Client: The target is a putative GcrA cell cycle regulator from Alphaproteobacteria: MSWTEERIGKLRELWGQGMSASEIAELLGNVTRNAVIGKAHRLGLSGRPSPIKKKPTRGATILSLTERMCKWPVGDPKHPDFHFCGKPALPGMPYCAEHAALAYQPAKKREEERKFSVA

The starting nanobody, numbered sequentially, is: QVQLVESGGGLVQAGGSLRLSCAASGYTSSINIMGWFRQAPGKEREGVAAMFLASDATLYADSVKGRFTISRDKGKNTVYLQMDSLKPEDTATYYCAALRRIRPYEVLFHWGQGTQVTVSS

Co-folded model of the target and the binder:
């Protein structure tokens, strides 16, 4: 997939917010984690700390959730262990790159979904 | 629709107490969690306390533990926030919130209009 000006602009924005290369690749689509890292280096963005320093998957409680955190629900909200993903959300979105890709899956005709419920 | 109505805010001196109430109406059977958030001028909204309505389990922000108590009426969607030992730092607009699941991967927050709490020194 080529690096259009739009995709480069998105990369700069997401990289500047501390989003991991894996998360950026998932959001942009059709690009690998390594391709994102390589492009960021060519753009001169490589001066930030390594994303691997981030703690392993952490959740946010309903109380600790902020506007900038991924609001992907984890667990059953009837249960006290319910929480949110809590990773940095994409700008202007309620989800991180990984969960945004799941929430906003590429368009397919609705008929395929209706087959599972109607056929 | 879920509608939330807060009451009980006001002006109080440091060390004093207030009790906030929030009544939920409309499609209330699907509400899973109710709680309180607050926002001071120039700051982001922050969570204060929450209650899981099925189990009565509670969560509190560290800044209010031991001073604030969330409770509710059994069988009703009304929650209360008892605020004791109030400090000037507790001054904020307090919002009632309700959370319900609308899809397997999506929850919806409903917000009240807020009630002002002002703690003077």

Consultant: Every structure and binding change here comes from a model's prediction of each variant's interface, not from measurement.

Client: The first variant makes two swaps in the binder's CDR3, L99→Y and F109→Y. How does it fare?

Consultant: The pair is predicted to be damaging. L99 originally rests against the target's I62, F82 and F84, and F109 against I62, L65 and F84. Afterwards Y99 keeps only I62, and Y109 only F84. This greasy patch may accommodate the larger, more polar side chains poorly, though I can't divide the blame. The starting design remains the parent sequence.

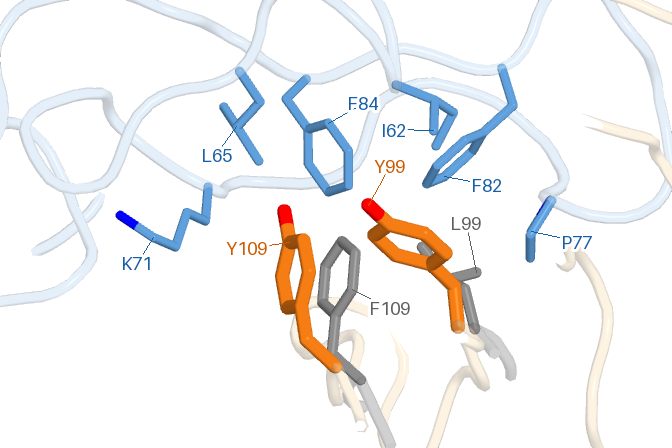
L99→Y and F109→Y near target I62, L65, F82 and F84, with old side chains gray, new ones orange and target residues blue. The close-ups each come from a single predicted structure, whose polar contacts are dashed; only those that persist from model to model count as bonds in the text.

Client: What about S55→N in CDR2 with F109→L?

Consultant: The predicted effect is negative, so neither is kept. Either residue at 55 only grazes the target's K78 and P80. The clearer change is at 109, where leucine loses target L65 and F84 and just brushes I62, perhaps lacking the ring's reach.

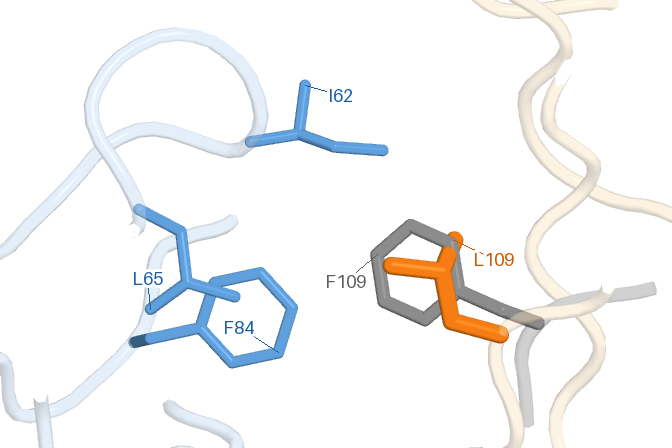
F109→L with target I62, L65 and F84.

Client: And N32→L in CDR1 together with Y105→V in CDR3?

Consultant: This variant is predicted to be damaging, and the parent sequence stays. The binder's N32 lies against target P77, and Y105 against W72. Valine could hardly cover a tryptophan as tyrosine does, but the variant has no reliable modelled placement, so that explanation is tentative.

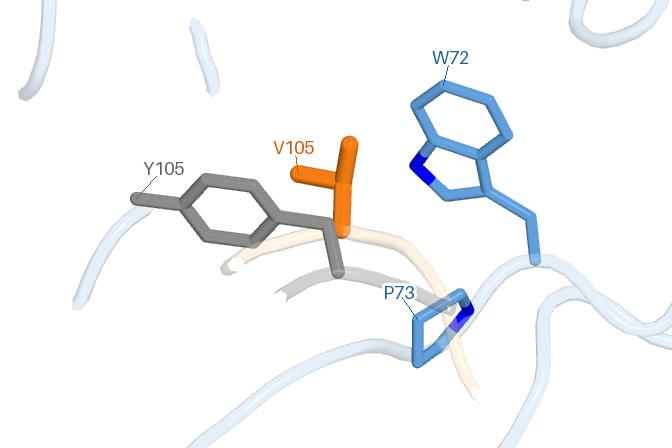
Y105→V beside target W72 and P73.

Client: What happens with I33→A in CDR1 and S55→E?

Consultant: Together they are predicted to be advantageous, and both enter the parent sequence. I33 contacts the target's I62 and F82, whereas A33 only skims I62 and P77, and E55 finds no lasting partner. Nearby, binder N32 gains target K78 and binder F52 gains I62 and K78, although L99 lets go of F84. A smaller residue at 33 might let its neighbors settle closer, but neither swap is isolated.

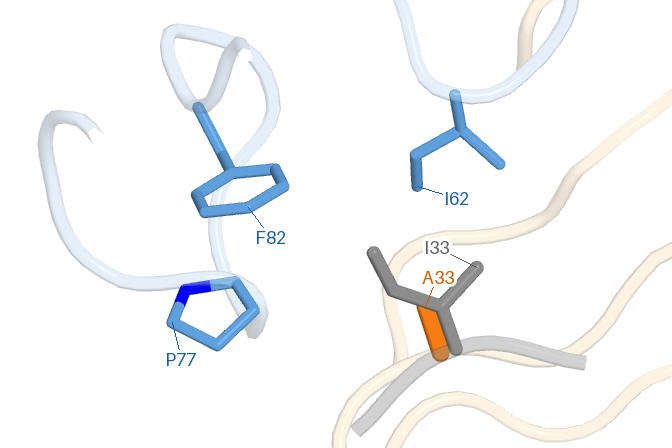
I33→A among target I62, P77 and F82.

Client: How does I31→L in CDR1 do with F109→Y?

Consultant: The swaps are predicted to be tolerated, with about the same result as the parent sequence, which stays unchanged. Position 31 loses a faint touch on target K78. Y109 retains the phenylalanine's contacts with target L65 and F84 and adds a hydrogen bond to the I62 backbone, while gains and losses elsewhere may cancel. Tyrosine can apparently fit here, which casts some suspicion on L99→Y in the first variant.

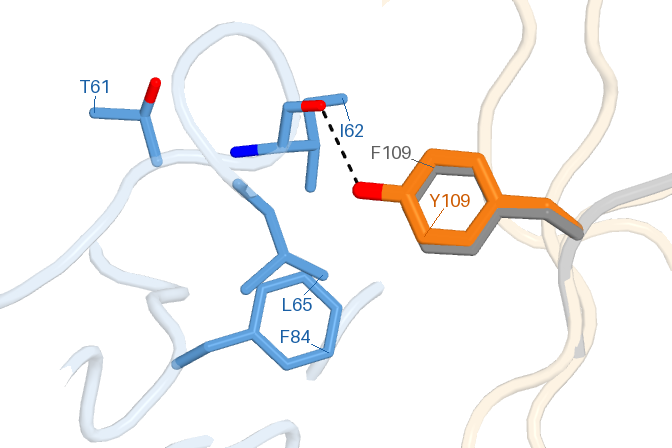
F109→Y with target T61, I62, L65 and F84.

Client: What does L99→E do alone?

Consultant: Its predicted effect is strongly negative, and leucine stays. L99 leans on the target's I62, near F82 and F84. The variant cannot be placed with confidence, but burying a charged carboxylate among these nonpolar groups would probably be costly.

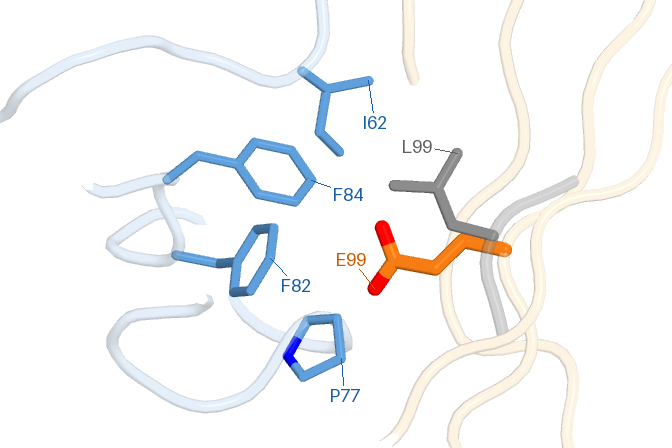
L99→E near target I62, P77, F82 and F84.

Client: And R101→D, also in CDR3?

Consultant: That is predicted to be severely damaging, so it is dropped. The binder's R101 hydrogen-bonds to the backbone of target G75 and lies along P77. Aspartate is much shorter, cannot donate a side-chain hydrogen bond and might repel target D76. These are inferences, since no dependable arrangement emerges.

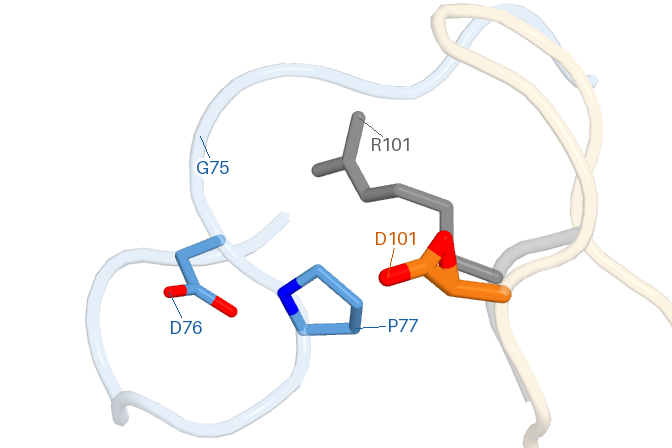
R101→D beside target G75, D76 and P77.

Client: Suppose CDR3 takes V107→F and F109→L.

Consultant: The predicted effect is very negative, and the parent sequence holds. V107 nestles among the target's P73, F82 and F84, with F109 alongside on L65 and F84. The variant's position is uncertain, but a ring may crowd the valine's space while leucine underfills the neighboring site.

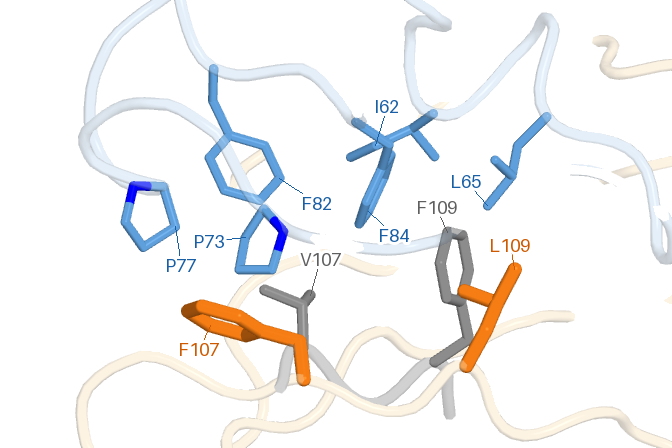
V107→F and F109→L with target L65, P73, F82 and F84.

Client: What about F109→G by itself?

Consultant: Glycine is predicted to be highly damaging and is not kept. It removes the whole side chain that covers target L65 and F84, and no trustworthy complex results. As a lone swap, it suggests that the ring is an important anchor, though added backbone flexibility could also contribute.

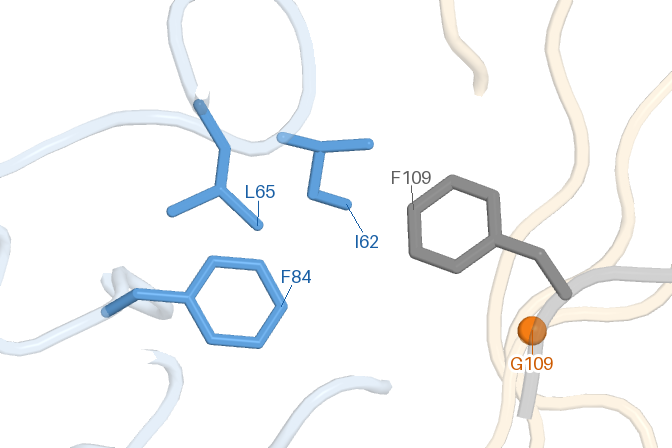
F109→G near target I62, L65 and F84.

Client: How do N32→R and V107→L fare together?

Consultant: They are predicted to be damaging, leaving the parent sequence as it is. R32 keeps the asparagine's contacts with target P77 and K78 but brings a positive charge close to that lysine. L107 retains target P73, F82 and F84 and adds P77. Meanwhile, binder G47 and R101 lose their hydrogen bonds to the backbone of target L63 and G75, respectively. Repulsion or displacement could outweigh the extra packing.

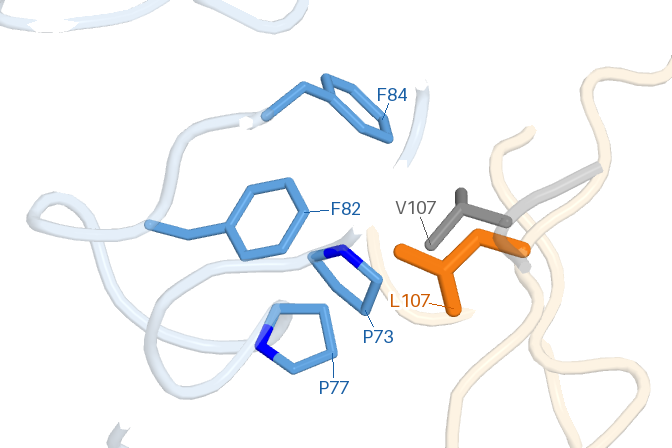
V107→L among target P73, P77, F82 and F84.

Client: What is the effect of F52→H in CDR2?

Consultant: It is predicted to be advantageous, and H52 joins the parent sequence. Histidine preserves the phenylalanine's contacts with target I62, K78, H79 and P80, reaches F82, and hydrogen-bonds to the backbone of P77 and H79. The binder's L53 also pairs with the K78 backbone, and E55 bonds to H79. A compact ring with polar nitrogens seems to suit this loop, offering both a flat face and partners for exposed backbone.

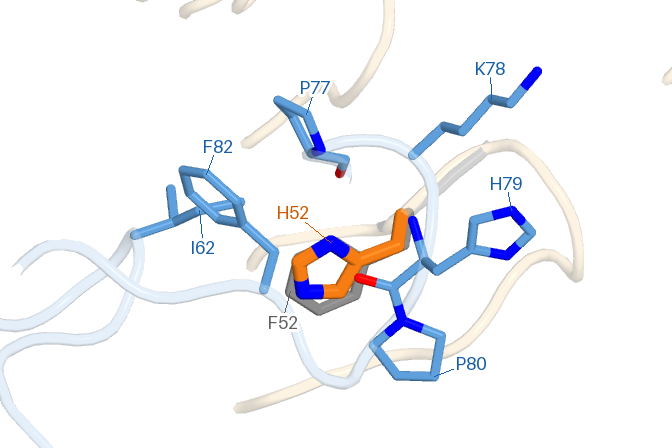
F52→H with target I62, P77, K78, H79, P80 and F82.

Client: And A50→S in CDR2 with L99→Y?

Consultant: The predicted effect is sharply negative, so both are discarded. The binder's A50 touches target I62 and L63, and L99 also meets I62. Each swap brings a hydroxyl toward this nonpolar surface, and tyrosine adds bulk. Either could be responsible, and the modelled complex is too uncertain to say more.

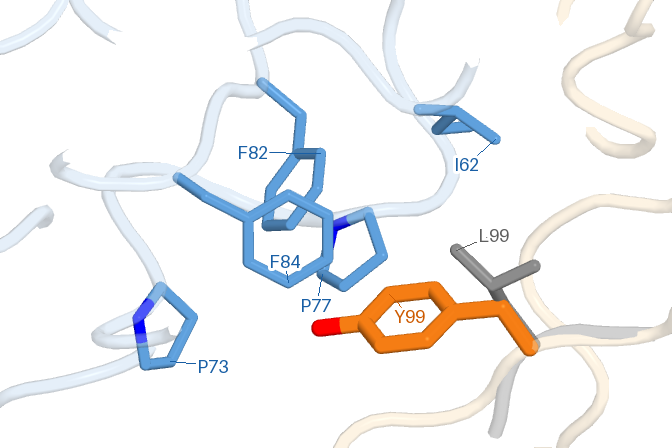
L99→Y near target I62, P73, P77, F82 and F84.

Client: What comes of N32→Q with P104→Y in CDR3?

Consultant: This combination is predicted to be advantageous and becomes the parent sequence. Q32 keeps target P77 and K78 without adding charge, and binder A33 now rests on P77. P104 contacts target L27, outside the main site, whereas Y104 lies against W72. That aromatic pairing is a plausible benefit, but the two swaps share the credit.

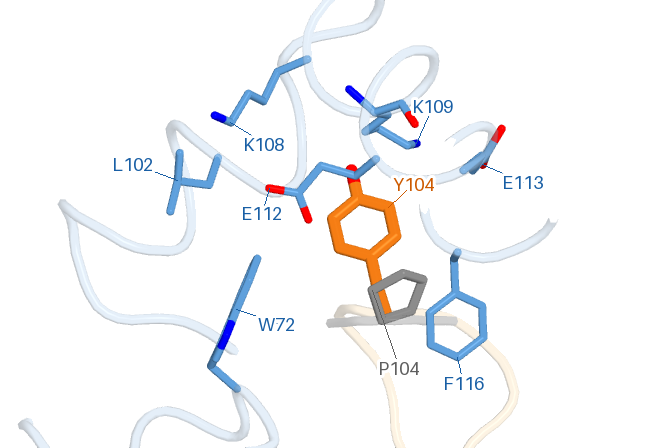
P104→Y with target W72, L102, K108 and K109.

Client: How about H52→Y?

Consultant: Tyrosine is predicted to be damaging, so histidine remains. Y52 still sits against target I62, K78, H79 and P80, but the hydrogen bonds to the P77 and H79 backbone disappear, as does the pairing of binder L53 with K78. Polarity alone seems insufficient: tyrosine's hydroxyl sits farther out than histidine's ring nitrogens.

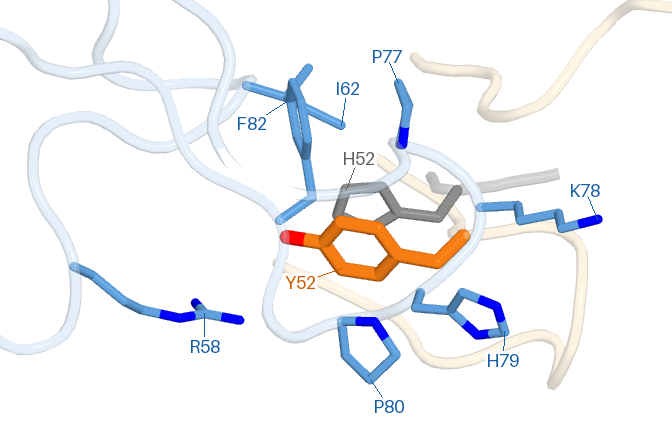
H52→Y with target I62, P77, K78, H79 and P80.

Client: What if L99→M accompanies F109→A?

Consultant: The predicted effect is strongly negative, and neither carries forward. In the parent sequence, L99 contacts target I62 and F109 covers L65 and F84; the variant has no credible docking arrangement. Losing the ring fits the glycine result, so this says little about methionine itself.

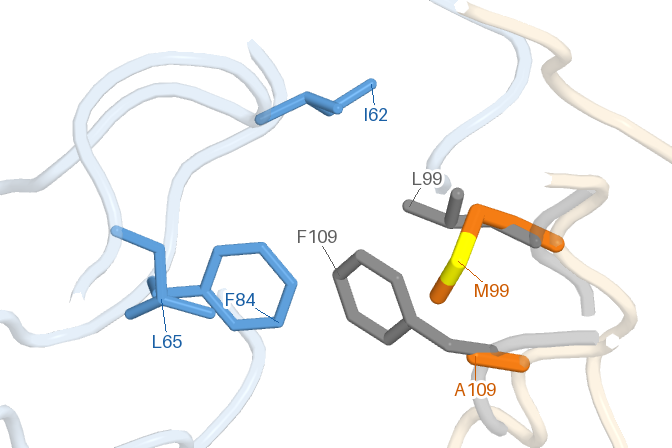
L99→M and F109→A near target I62, L65 and F84.

Client: And L59→F in CDR2 with R103→K in CDR3?

Consultant: They are predicted to be very damaging, so the parent sequence stands. Neither residue at 103 holds a stable target contact. Position 59 shifts from target T61 and L63 to I62 and L63. Binder H52 loses I62, and binder L53 and E55 lose their hydrogen bonds to K78 and H79, although G47 gains one to L63. The larger ring may nudge CDR2 out of place, but these shifts don't fully explain so large a drop.

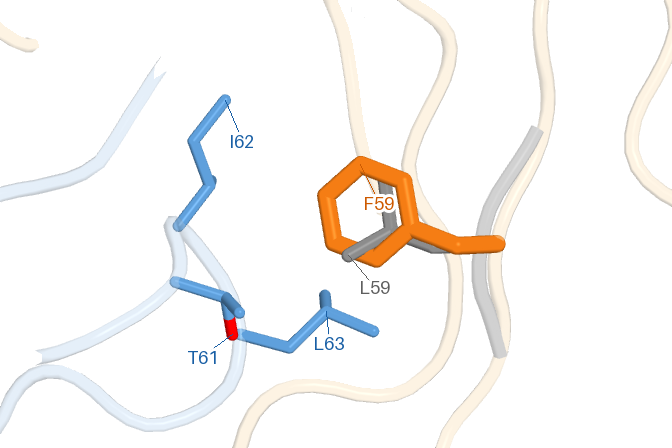
L59→F beside target T61, I62 and L63.

Client: What about H52→F and E55→S, which restore the starting residues?

Consultant: The predicted effect is heavily negative, and both are rejected. F52 keeps the packing but loses histidine's hydrogen bonds to the backbone of target P77 and H79. S55 merely grazes target K78 and P80, giving up glutamate's bond to H79, and binder L53 parts from K78. This supports a role for the polar network, without isolating position 55.

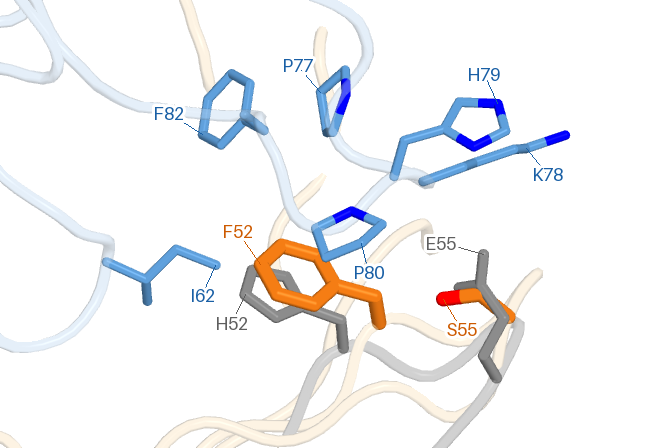
H52→F and E55→S with target P77, K78, H79 and P80.

Client: Which design comes out best overall?

Consultant: The one carrying N32→Q, I33→A, F52→H, S55→E and P104→Y. It is predicted to be far better than the start, with a confidently modelled interface: QVQLVESGGGLVQAGGSLRLSCAASGYTSSIQAMGWFRQAPGKEREGVAAMHLAEDATLYADSVKGRFTISRDKGKNTVYLQMDSLKPEDTATYYCAALRRIRYYEVLFHWGQGTQVTVSS

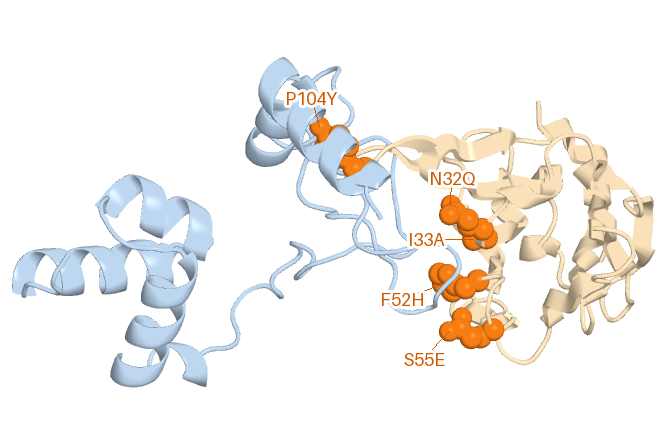
The whole final complex, with the target pale blue, the binder pale orange and side chains that differ from the start as orange spheres.

Client: So what does this target want from a binder?

Consultant: The predictions favor well-fitted nonpolar side chains over the target's I62, L63, L65, P73, F82 and F84. On the binder, that means leucine at 99, valine at 107 and an aromatic ring at 109, supported by F37, A50 and L59.

Along the target loop from G75 to P80, they favor precisely placed hydrogen bonds, most clearly from binder H52 and R101, with help from E55 and the backbone of L53 and A54. The best design also has neutral Q32 and small A33 against target P77, tyrosines at 104 and 105 against W72, and a salt bridge from framework E44 to target R68, though none of these is tested alone.

The predictions argue against acidic residues at binder 99 or 101, removing the ring at 109, and replacing H52 with phenylalanine or tyrosine. With less certainty, because the evidence comes from paired swaps, they also disfavor extra bulk at 59, 99 or 107, a hydroxyl at 50, a small residue at 105, and a positive charge at 32 beside the target's K78.